A tryptophan, the first of an adjacent pair in a surface loop, is the most distinctive residue of this site on a response regulator receiver from Methanosarcina. The binder is a 120-residue nanobody (VHH). All structures and outcomes here are computed, reflecting predicted interface quality without experimental support.

Target sequence: MREKILIMGNGNNVHNNLQKVLEAENYNVVSASDNFSAIETVNEEKPDLVLLDTVYLETDGFEICRQLKDSPRYWWIPIMMLSERNKTEDGIKAFDSGADDYITMPFNPLELKARVGMILRRSRI

Starting nanobody: EVQLAESGGGLVEPGGSLRLSCAASGRAVPIYPVGWGRQAPGKQRELVATISSNGETYYVDSVKGRFTISRDNAKNTVYLQMNSLKPEDTAVYYCNALMRRESGIYRRSWGQGTQVTVSS

Structure prediction before any mutation:
Amino acid sequence: MREKILIMGNGNNVHNNLQKVLEAENYNVVSASDNFSAIETVNEEKPDLVLLDTVYLETDGFEICRQLKDSPRYWWIPIMMLSERNKTEDGIKAFDSGADDYITMPFNPLELKARVGMILRRSRI
Amino acid sequence: EVQLAESGGGLVEPGGSLRLSCAASGRAVPIYPVGWGRQAPGKQRELVATISSNGETYYVDSVKGRFTISRDNAKNTVYLQMNSLKPEDTAVYYCNALMRRESGIYRRSWGQGTQVTVSS
Repeated sequence: MREKILIMGNGNNVHNNLQKVLEAENYNVVSASDNFSAIETVNEEKPDLVLLDTVYLETDGFEICRQLKDSPRYWWIPIMMLSERNKTEDGIKAFDSGADDYITMPFNPLELKARVGMILRRSRI
Repeated sequence: EVQLAESGGGLVEPGGSLRLSCAASGRAVPIYPVGWGRQAPGKQRELVATISSNGETYYVDSVKGRFTISRDNAKNTVYLQMNSLKPEDTAVYYCNALMRRESGIYRRSWGQGTQVTVSS
């Protein structure tokens, strides 16, 4: 089965383009519904990678990342933060919250493919 | 930099037991989440068990009731006690930790792996 990537974003055009690029790379991509909390969505979908917006459902995405990484069930799942405009502060906050990587939005498709592939390959030995 | 070293793998008959160790070396290390994953030949790596920084544990269904993860903070070592071993438990077992560096940034680190073979 192809790796499952969960996108936790607001469903705008930029997030829809993320899904299209990753599906073209043959990943199983699902977008989070706003019917469930972030933790509930991760539990239901059981993804191999989470792409998490810095703001998701009016909640601080860095706090969501920290909550997932504090959980015995979910810290194992790698998280890539989706940062608006590349600022050094957002990169530091991503890693301080326990994220495995980050990418700026709007994204470069080649950078996205490389970073996602690297994270998923590091999760395999 | 902190390094992880696995040990305790080996060959065991079905129904047997092994205890794996994941020791952290380097500077004195604050408590952090540690987990075990495994990879059988030709398969994707799968999660086995985790222990969070506050001591909460999680097990995948295939090992629940047979495996126990524990931590000895004095030795900076996490253990995986594997009982009632089955041939399908045959894999290379890897530990992984989400460690905070002195810079304050978290990094995910993997050990080199230890082979477990369950065969009659």

Residues are numbered sequentially along each chain, not by an antibody convention. At the start, the nanobody's three CDR loops and part of its framework surround target W75 and W76. CDR2 also meets target P72 and R73, while CDR3 reaches target F95, D96 and D100. Each step mutates the parent, meaning the best design so far.

## Step 1: positions 52 and 98

S52→N + L98→F yields a binder predicted to grip the target far less firmly than the parent. In the parent, S52 of CDR2 grazes target P72, and L98 of CDR3 rests against target K69 and W75. The variant cannot be placed reliably, so its contacts cannot show which mutation is responsible. Neither is kept.

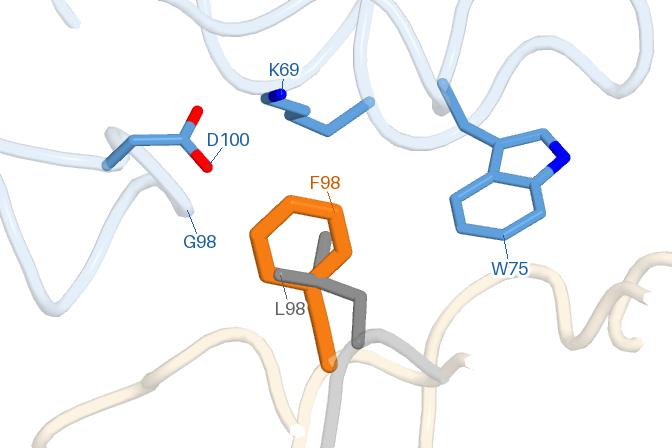
L98→F beside target K69, W75, G98 and D100, with the old side chain gray, the new one orange and target residues blue. Throughout, dashed lines are the polar contacts of just the one model drawn; only those that persist from model to model count as bonds in the text.

## Step 2: positions 96 and 104

For N96→I + G104→R, both in CDR3, the computed result is much weaker binding. Binder N96 lies against target W76, and binder G104 just reaches target D96. A branched isoleucine might crowd the tryptophan, or losing glycine might strain the loop, but the variant has no dependable pose in which to check either idea. The parent stays.

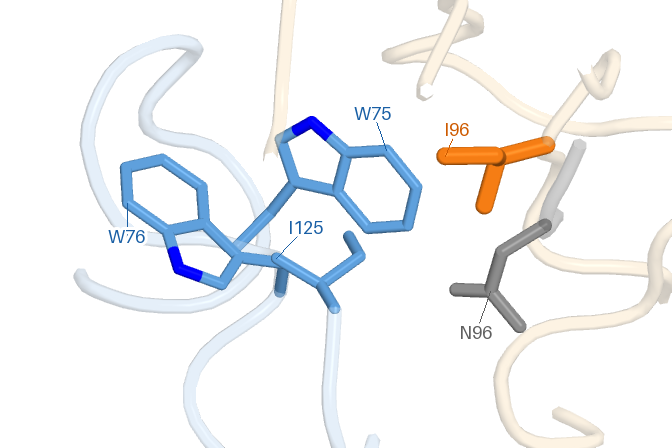
N96→I with target W75, W76 and I125.

## Step 3: position 52

With S52→N alone, the binder likely ranks above the parent. Where serine only brushes target P72, asparagine packs against it and hydrogen-bonds to the backbone of target D70, plausibly because its amide reaches farther than a hydroxyl. Binder R45 and W110 also gain packing with target R124 and S123, respectively. This variant becomes the parent, and it points to L98→F as the probable liability in step 1.

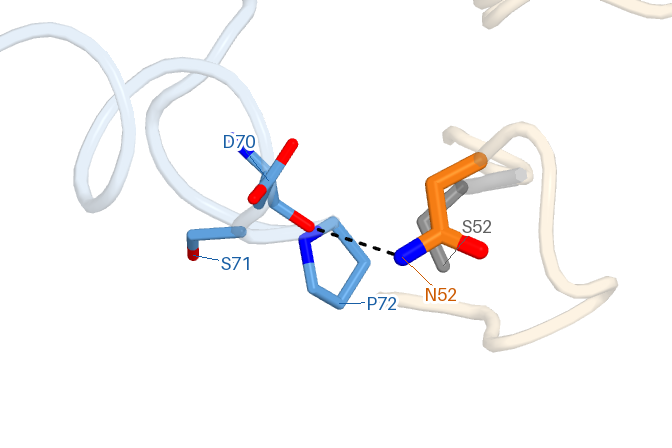
S52→N with target D70, S71 and P72.

## Step 4: position 106

The predicted outcome of Y106→E is a large loss of binding. The CDR3 tyrosine covers target D96 and G98, whereas glutamate makes no lasting contact. The binder shifts, and its R45 loses hold of target S123 and R124. Removing a broad ring and placing an acid near D96 may both contribute. Y106 is retained.

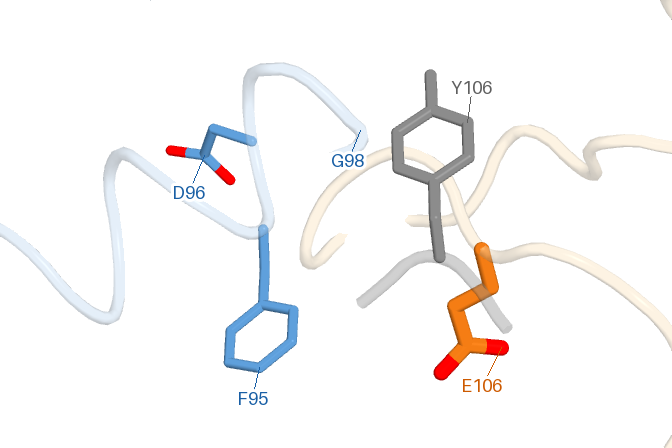
Y106→E with target F95, D96 and G98.

## Step 5: positions 52 and 96

The modelled effect of N52→F + N96→F, judged against the parent, is a sharp reduction in binding. No trustworthy pose emerges. Phenylalanine cannot reproduce the side-chain hydrogen bond from binder N52 to target D70, and it may be too bulky where binder N96 meets target W76. Both asparagines stay.

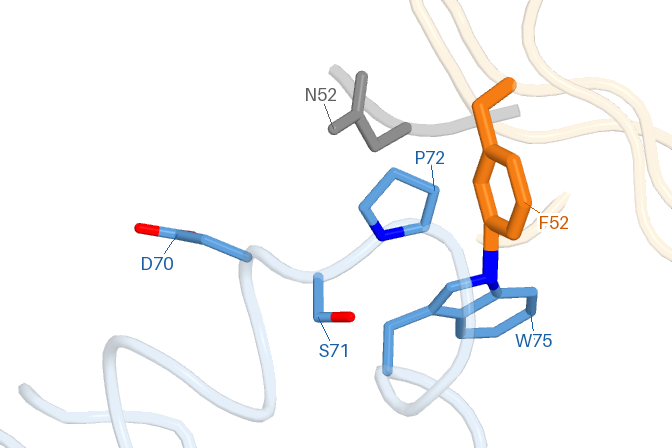
N52→F with target D70, S71, P72 and W75.

## Step 6: position 58

For Y58→D, the computed verdict is that binding worsens greatly. In the parent, this CDR2 tyrosine lies across target P72 and R73 and hydrogen-bonds to the latter. Aspartate would complement the arginine's charge, yet the variant finds no convincing position, suggesting that the ring's surface matters more. The mutation is dropped.

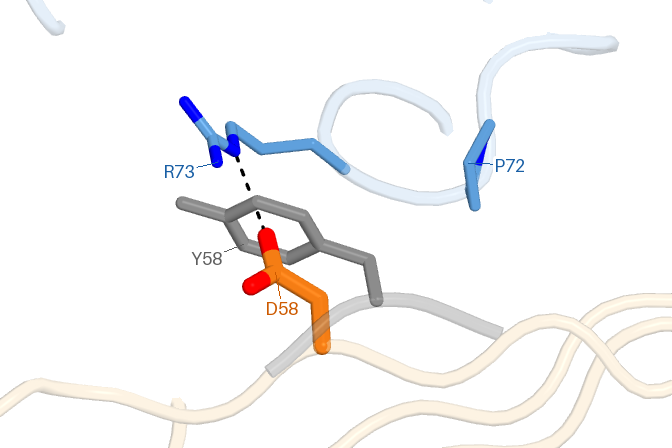
Y58→D with target P72 and R73.

## Step 7: positions 33 and 58

P33→I + Y58→Q yields a binder expected to hold the target much less firmly than the parent. P33 of CDR1 sits against target W75, and binder Y58 against target P72 and R73. Losing the ring again is a plausible cause, but the new pose is uncertain and the mutations are not separated. The parent is unchanged.

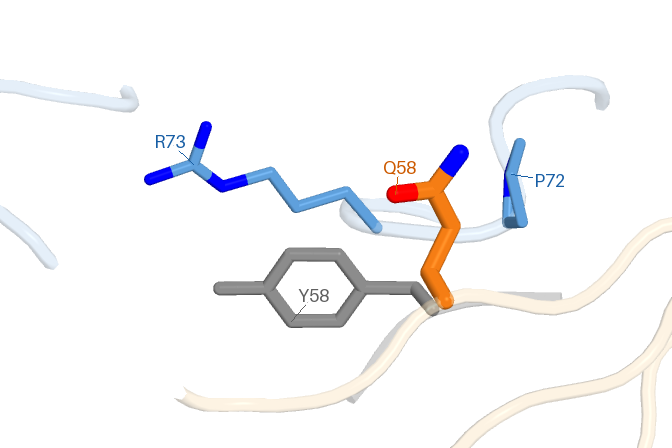
Y58→Q, laid onto the parent's pose, with target P72 and R73.

## Step 8: position 105

Computed binding for I105→R is essentially unaltered. This CDR3 position exchanges nonpolar contact with target F95 for a salt bridge to target D101, while binder R45 stops packing against target S123. The gain and losses appear to offset one another, and the parent keeps I105.

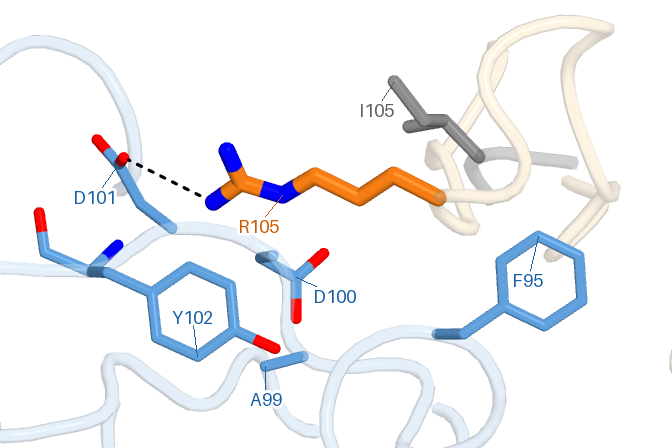
I105→R with target F95, D100, D101 and Y102.

## Step 9: positions 51 and 52

With I51→T + N52→L, the binder likely ranks far below the parent. Binder I51 scarcely meets target W75, so its replacement may act through the shape of CDR2. Leucine at 52 is close to asparagine in size but lacks the amide that bonds to target D70. Without a reliable pose both explanations remain tentative, and neither mutation is kept.

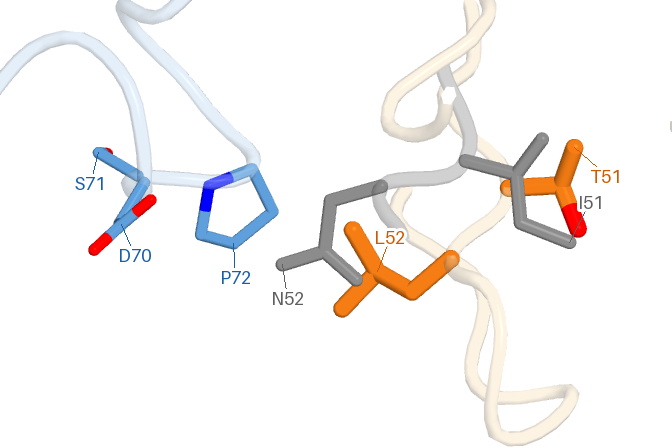
I51→T + N52→L with target D70, S71 and P72.

## Step 10: positions 52 and 106

The modelled outcome of N52→S + Y106→S is a severe loss of binding. The first mutation reverses step 3, and the second removes the ring lying over target D96 and G98. Serine is probably too short at both sites, although the variant's contacts cannot be established. The parent stands.

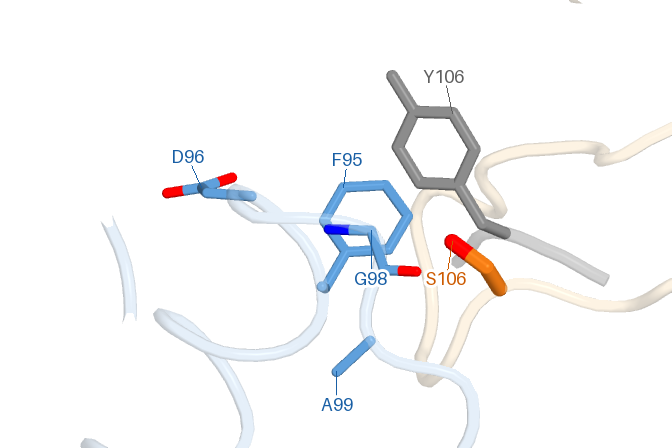
Y106→S with target F95, D96, G98 and A99.

## Step 11: position 33

The predicted effect of P33→F on binding, relative to the parent, is about neutral. Phenylalanine keeps the contact with target W75 and spreads onto D70, S71 and P72, while binder Y32 and Y106 gain hydrogen bonds to target D70. However, binder N52 loses its hold on D70 and P72. The ring seems to take over surface that was already in use, and it is not adopted.

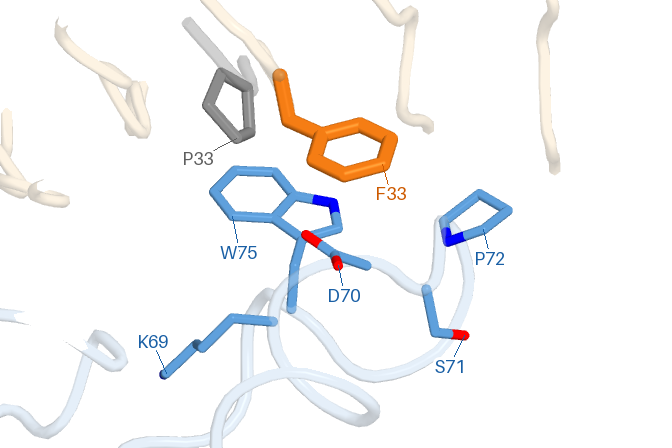
P33→F with target D70, S71, P72 and W75.

## Step 12: positions 50 and 106

The verdict on T50→D + Y106→S is greatly worsened predicted binding. T50 of CDR2 hydrogen-bonds to the backbone of target P72 and touches target W75. A charged aspartate cannot donate that bond, and serine again removes the ring beside target D96. Either could explain why no credible pose is found, and both are discarded.

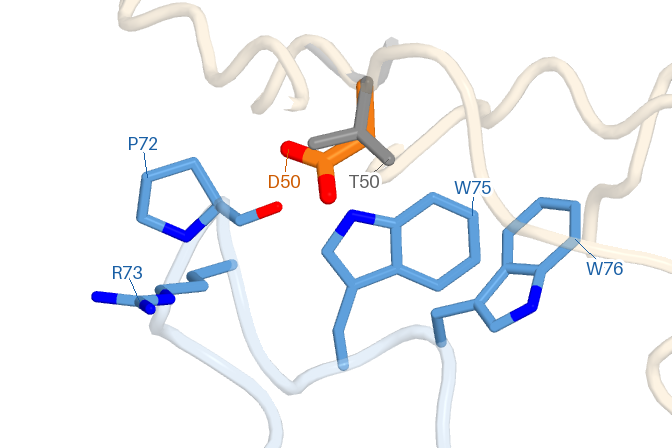
T50→D, laid onto the parent's pose, with target P72, R73, W75 and W76.

## Step 13: positions 57 and 106

T57→M + Y106→W yields a binder predicted to grip the target more firmly than the parent. Like tyrosine, W106 covers target D96 and G98. It also hydrogen-bonds to the D96 backbone and makes a main-chain bond with target F95, as Y106 does in the starting design. Binder W110 loses its hydrogen bond to target R122. Position 57 in CDR2 only skims target P72 before and after, so the larger ring is the likelier contributor, though it is not tested alone. Both mutations pass into the parent.

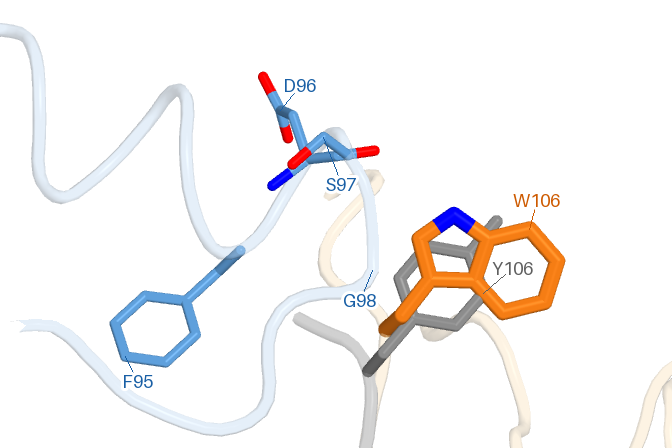
Y106→W with target F95, D96, S97 and G98.

## Step 14: positions 32 and 105

For Y32→R + I105→R, the computed result is far weaker binding. Position 32 in CDR1 makes no stable target contact with either side chain. R105 gives up most of isoleucine's contact with target F95, without the salt bridge seen in step 8. These modest changes do not explain so large a drop. The parent stays.

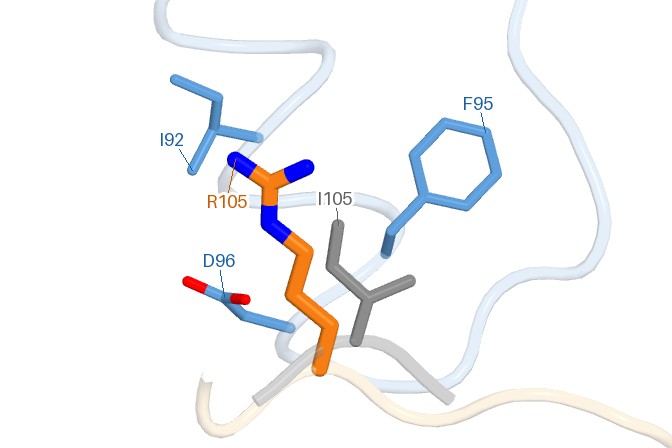
I105→R with target I92, F95 and D96.

## Step 15: positions 32 and 33

With Y32→R + P33→I, the binder likely ranks above the parent. Unlike the disengaged tyrosine, R32 now forms a salt bridge with target D70 and hydrogen-bonds to the backbones of target R66 and S97. I33 preserves the packing against target W75. Binder T50 adds contacts with target P72 and W75, and binder R45 with target W76, while binder E56 and W106 lose target P72 and G98, respectively.

Each mutation has already appeared in a poorly ranked pair, so context evidently matters. Replacing proline may free CDR1 to bring the arginine to the target, but the gain can be assigned only to the pair. Both are carried forward.

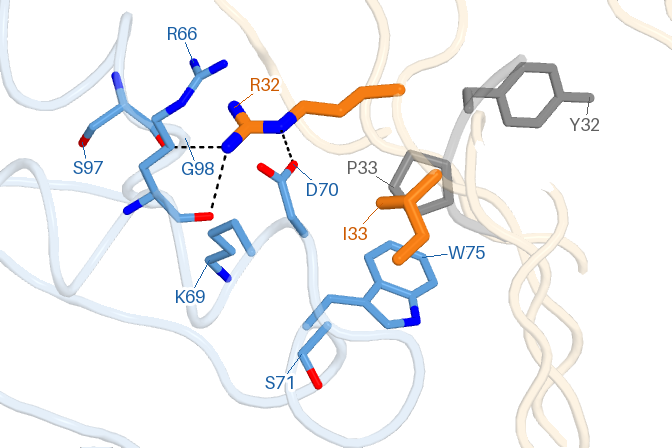
Y32→R + P33→I with target R66, D70, W75 and S97.

## Step 16: positions 57 and 105

The expected outcome of M57→T + I105→R is a loss of binding. Binder position 57 remains at the fringe of target P72, and R105 lies against target F95 as isoleucine does, but binder W106 no longer packs against target D96. Arginine may disturb its neighbour, although a cost from losing methionine cannot be excluded. Neither mutation is kept.

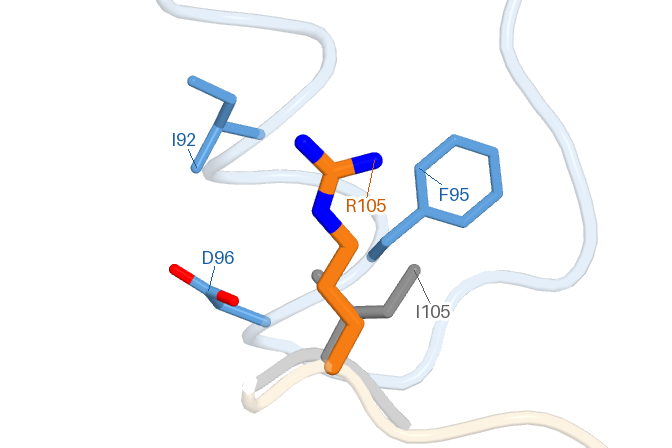
I105→R beside target I92, F95 and D96.

## Step 17: position 58

The computed effect of Y58→D, judged against the present parent, is a reduction in binding. Aspartate still touches target P72 and R73 and adds a salt bridge to R73, so the contacts alone do not account for the result. An exposed ion pair may be worth less than the ring's broad surface, consistent with the larger loss in step 6. Y58 is retained.

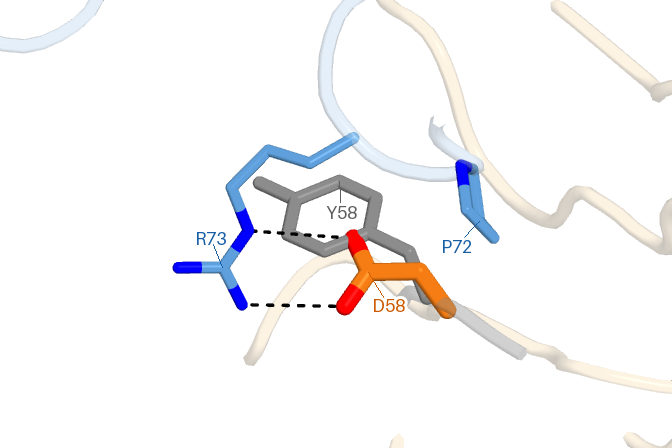
Y58→D beside target P72 and R73.

## The resulting interface

The best design is that of step 15, carrying Y32→R + P33→I + S52→N + T57→M + Y106→W. It is predicted to bind far better than the starting nanobody, with moderate confidence in the modelled interface.

Final sequence: EVQLAESGGGLVEPGGSLRLSCAASGRAVPIRIVGWGRQAPGKQRELVATINSNGEMYYVDSVKGRFTISRDNAKNTVYLQMNSLKPEDTAVYYCNALMRRESGIWRRSWGQGTQVTVSS

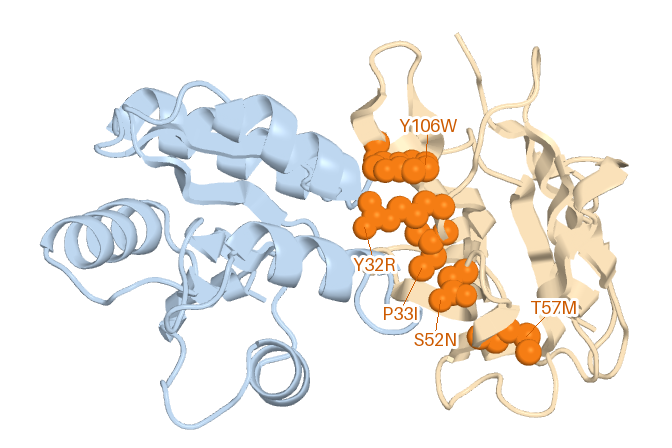
The whole final complex, with the target pale blue, the binder pale orange and side chains that differ from the start as orange spheres.

The predictions favour a binder that encloses target W75 and W76, here through I33, T50, N96 and R108 together with framework R45, L47 and W110. Beside this core, they favour compact hydrogen-bond donors at binder positions 50 and 52 for the backbone of target P72 and D70. Aromatic rings suit position 58, over target P72 and R73, and position 106, over target D96. Isoleucine at 105 serves target F95, and arginine there brings no predicted benefit. Binder R32, R100 and R108 pair with target D70, D96 and D100, respectively, although R32 engages only alongside I33 and the other two are never varied.

The predictions disfavour acids in place of the rings at 58 and 106, even where a salt bridge is available, and probably phenylalanine at 98. Hydrophobic residues at 52 or 96, aspartate at 50, glutamine at 58 and serine at 106 also look best avoided, though that evidence comes only from paired mutations.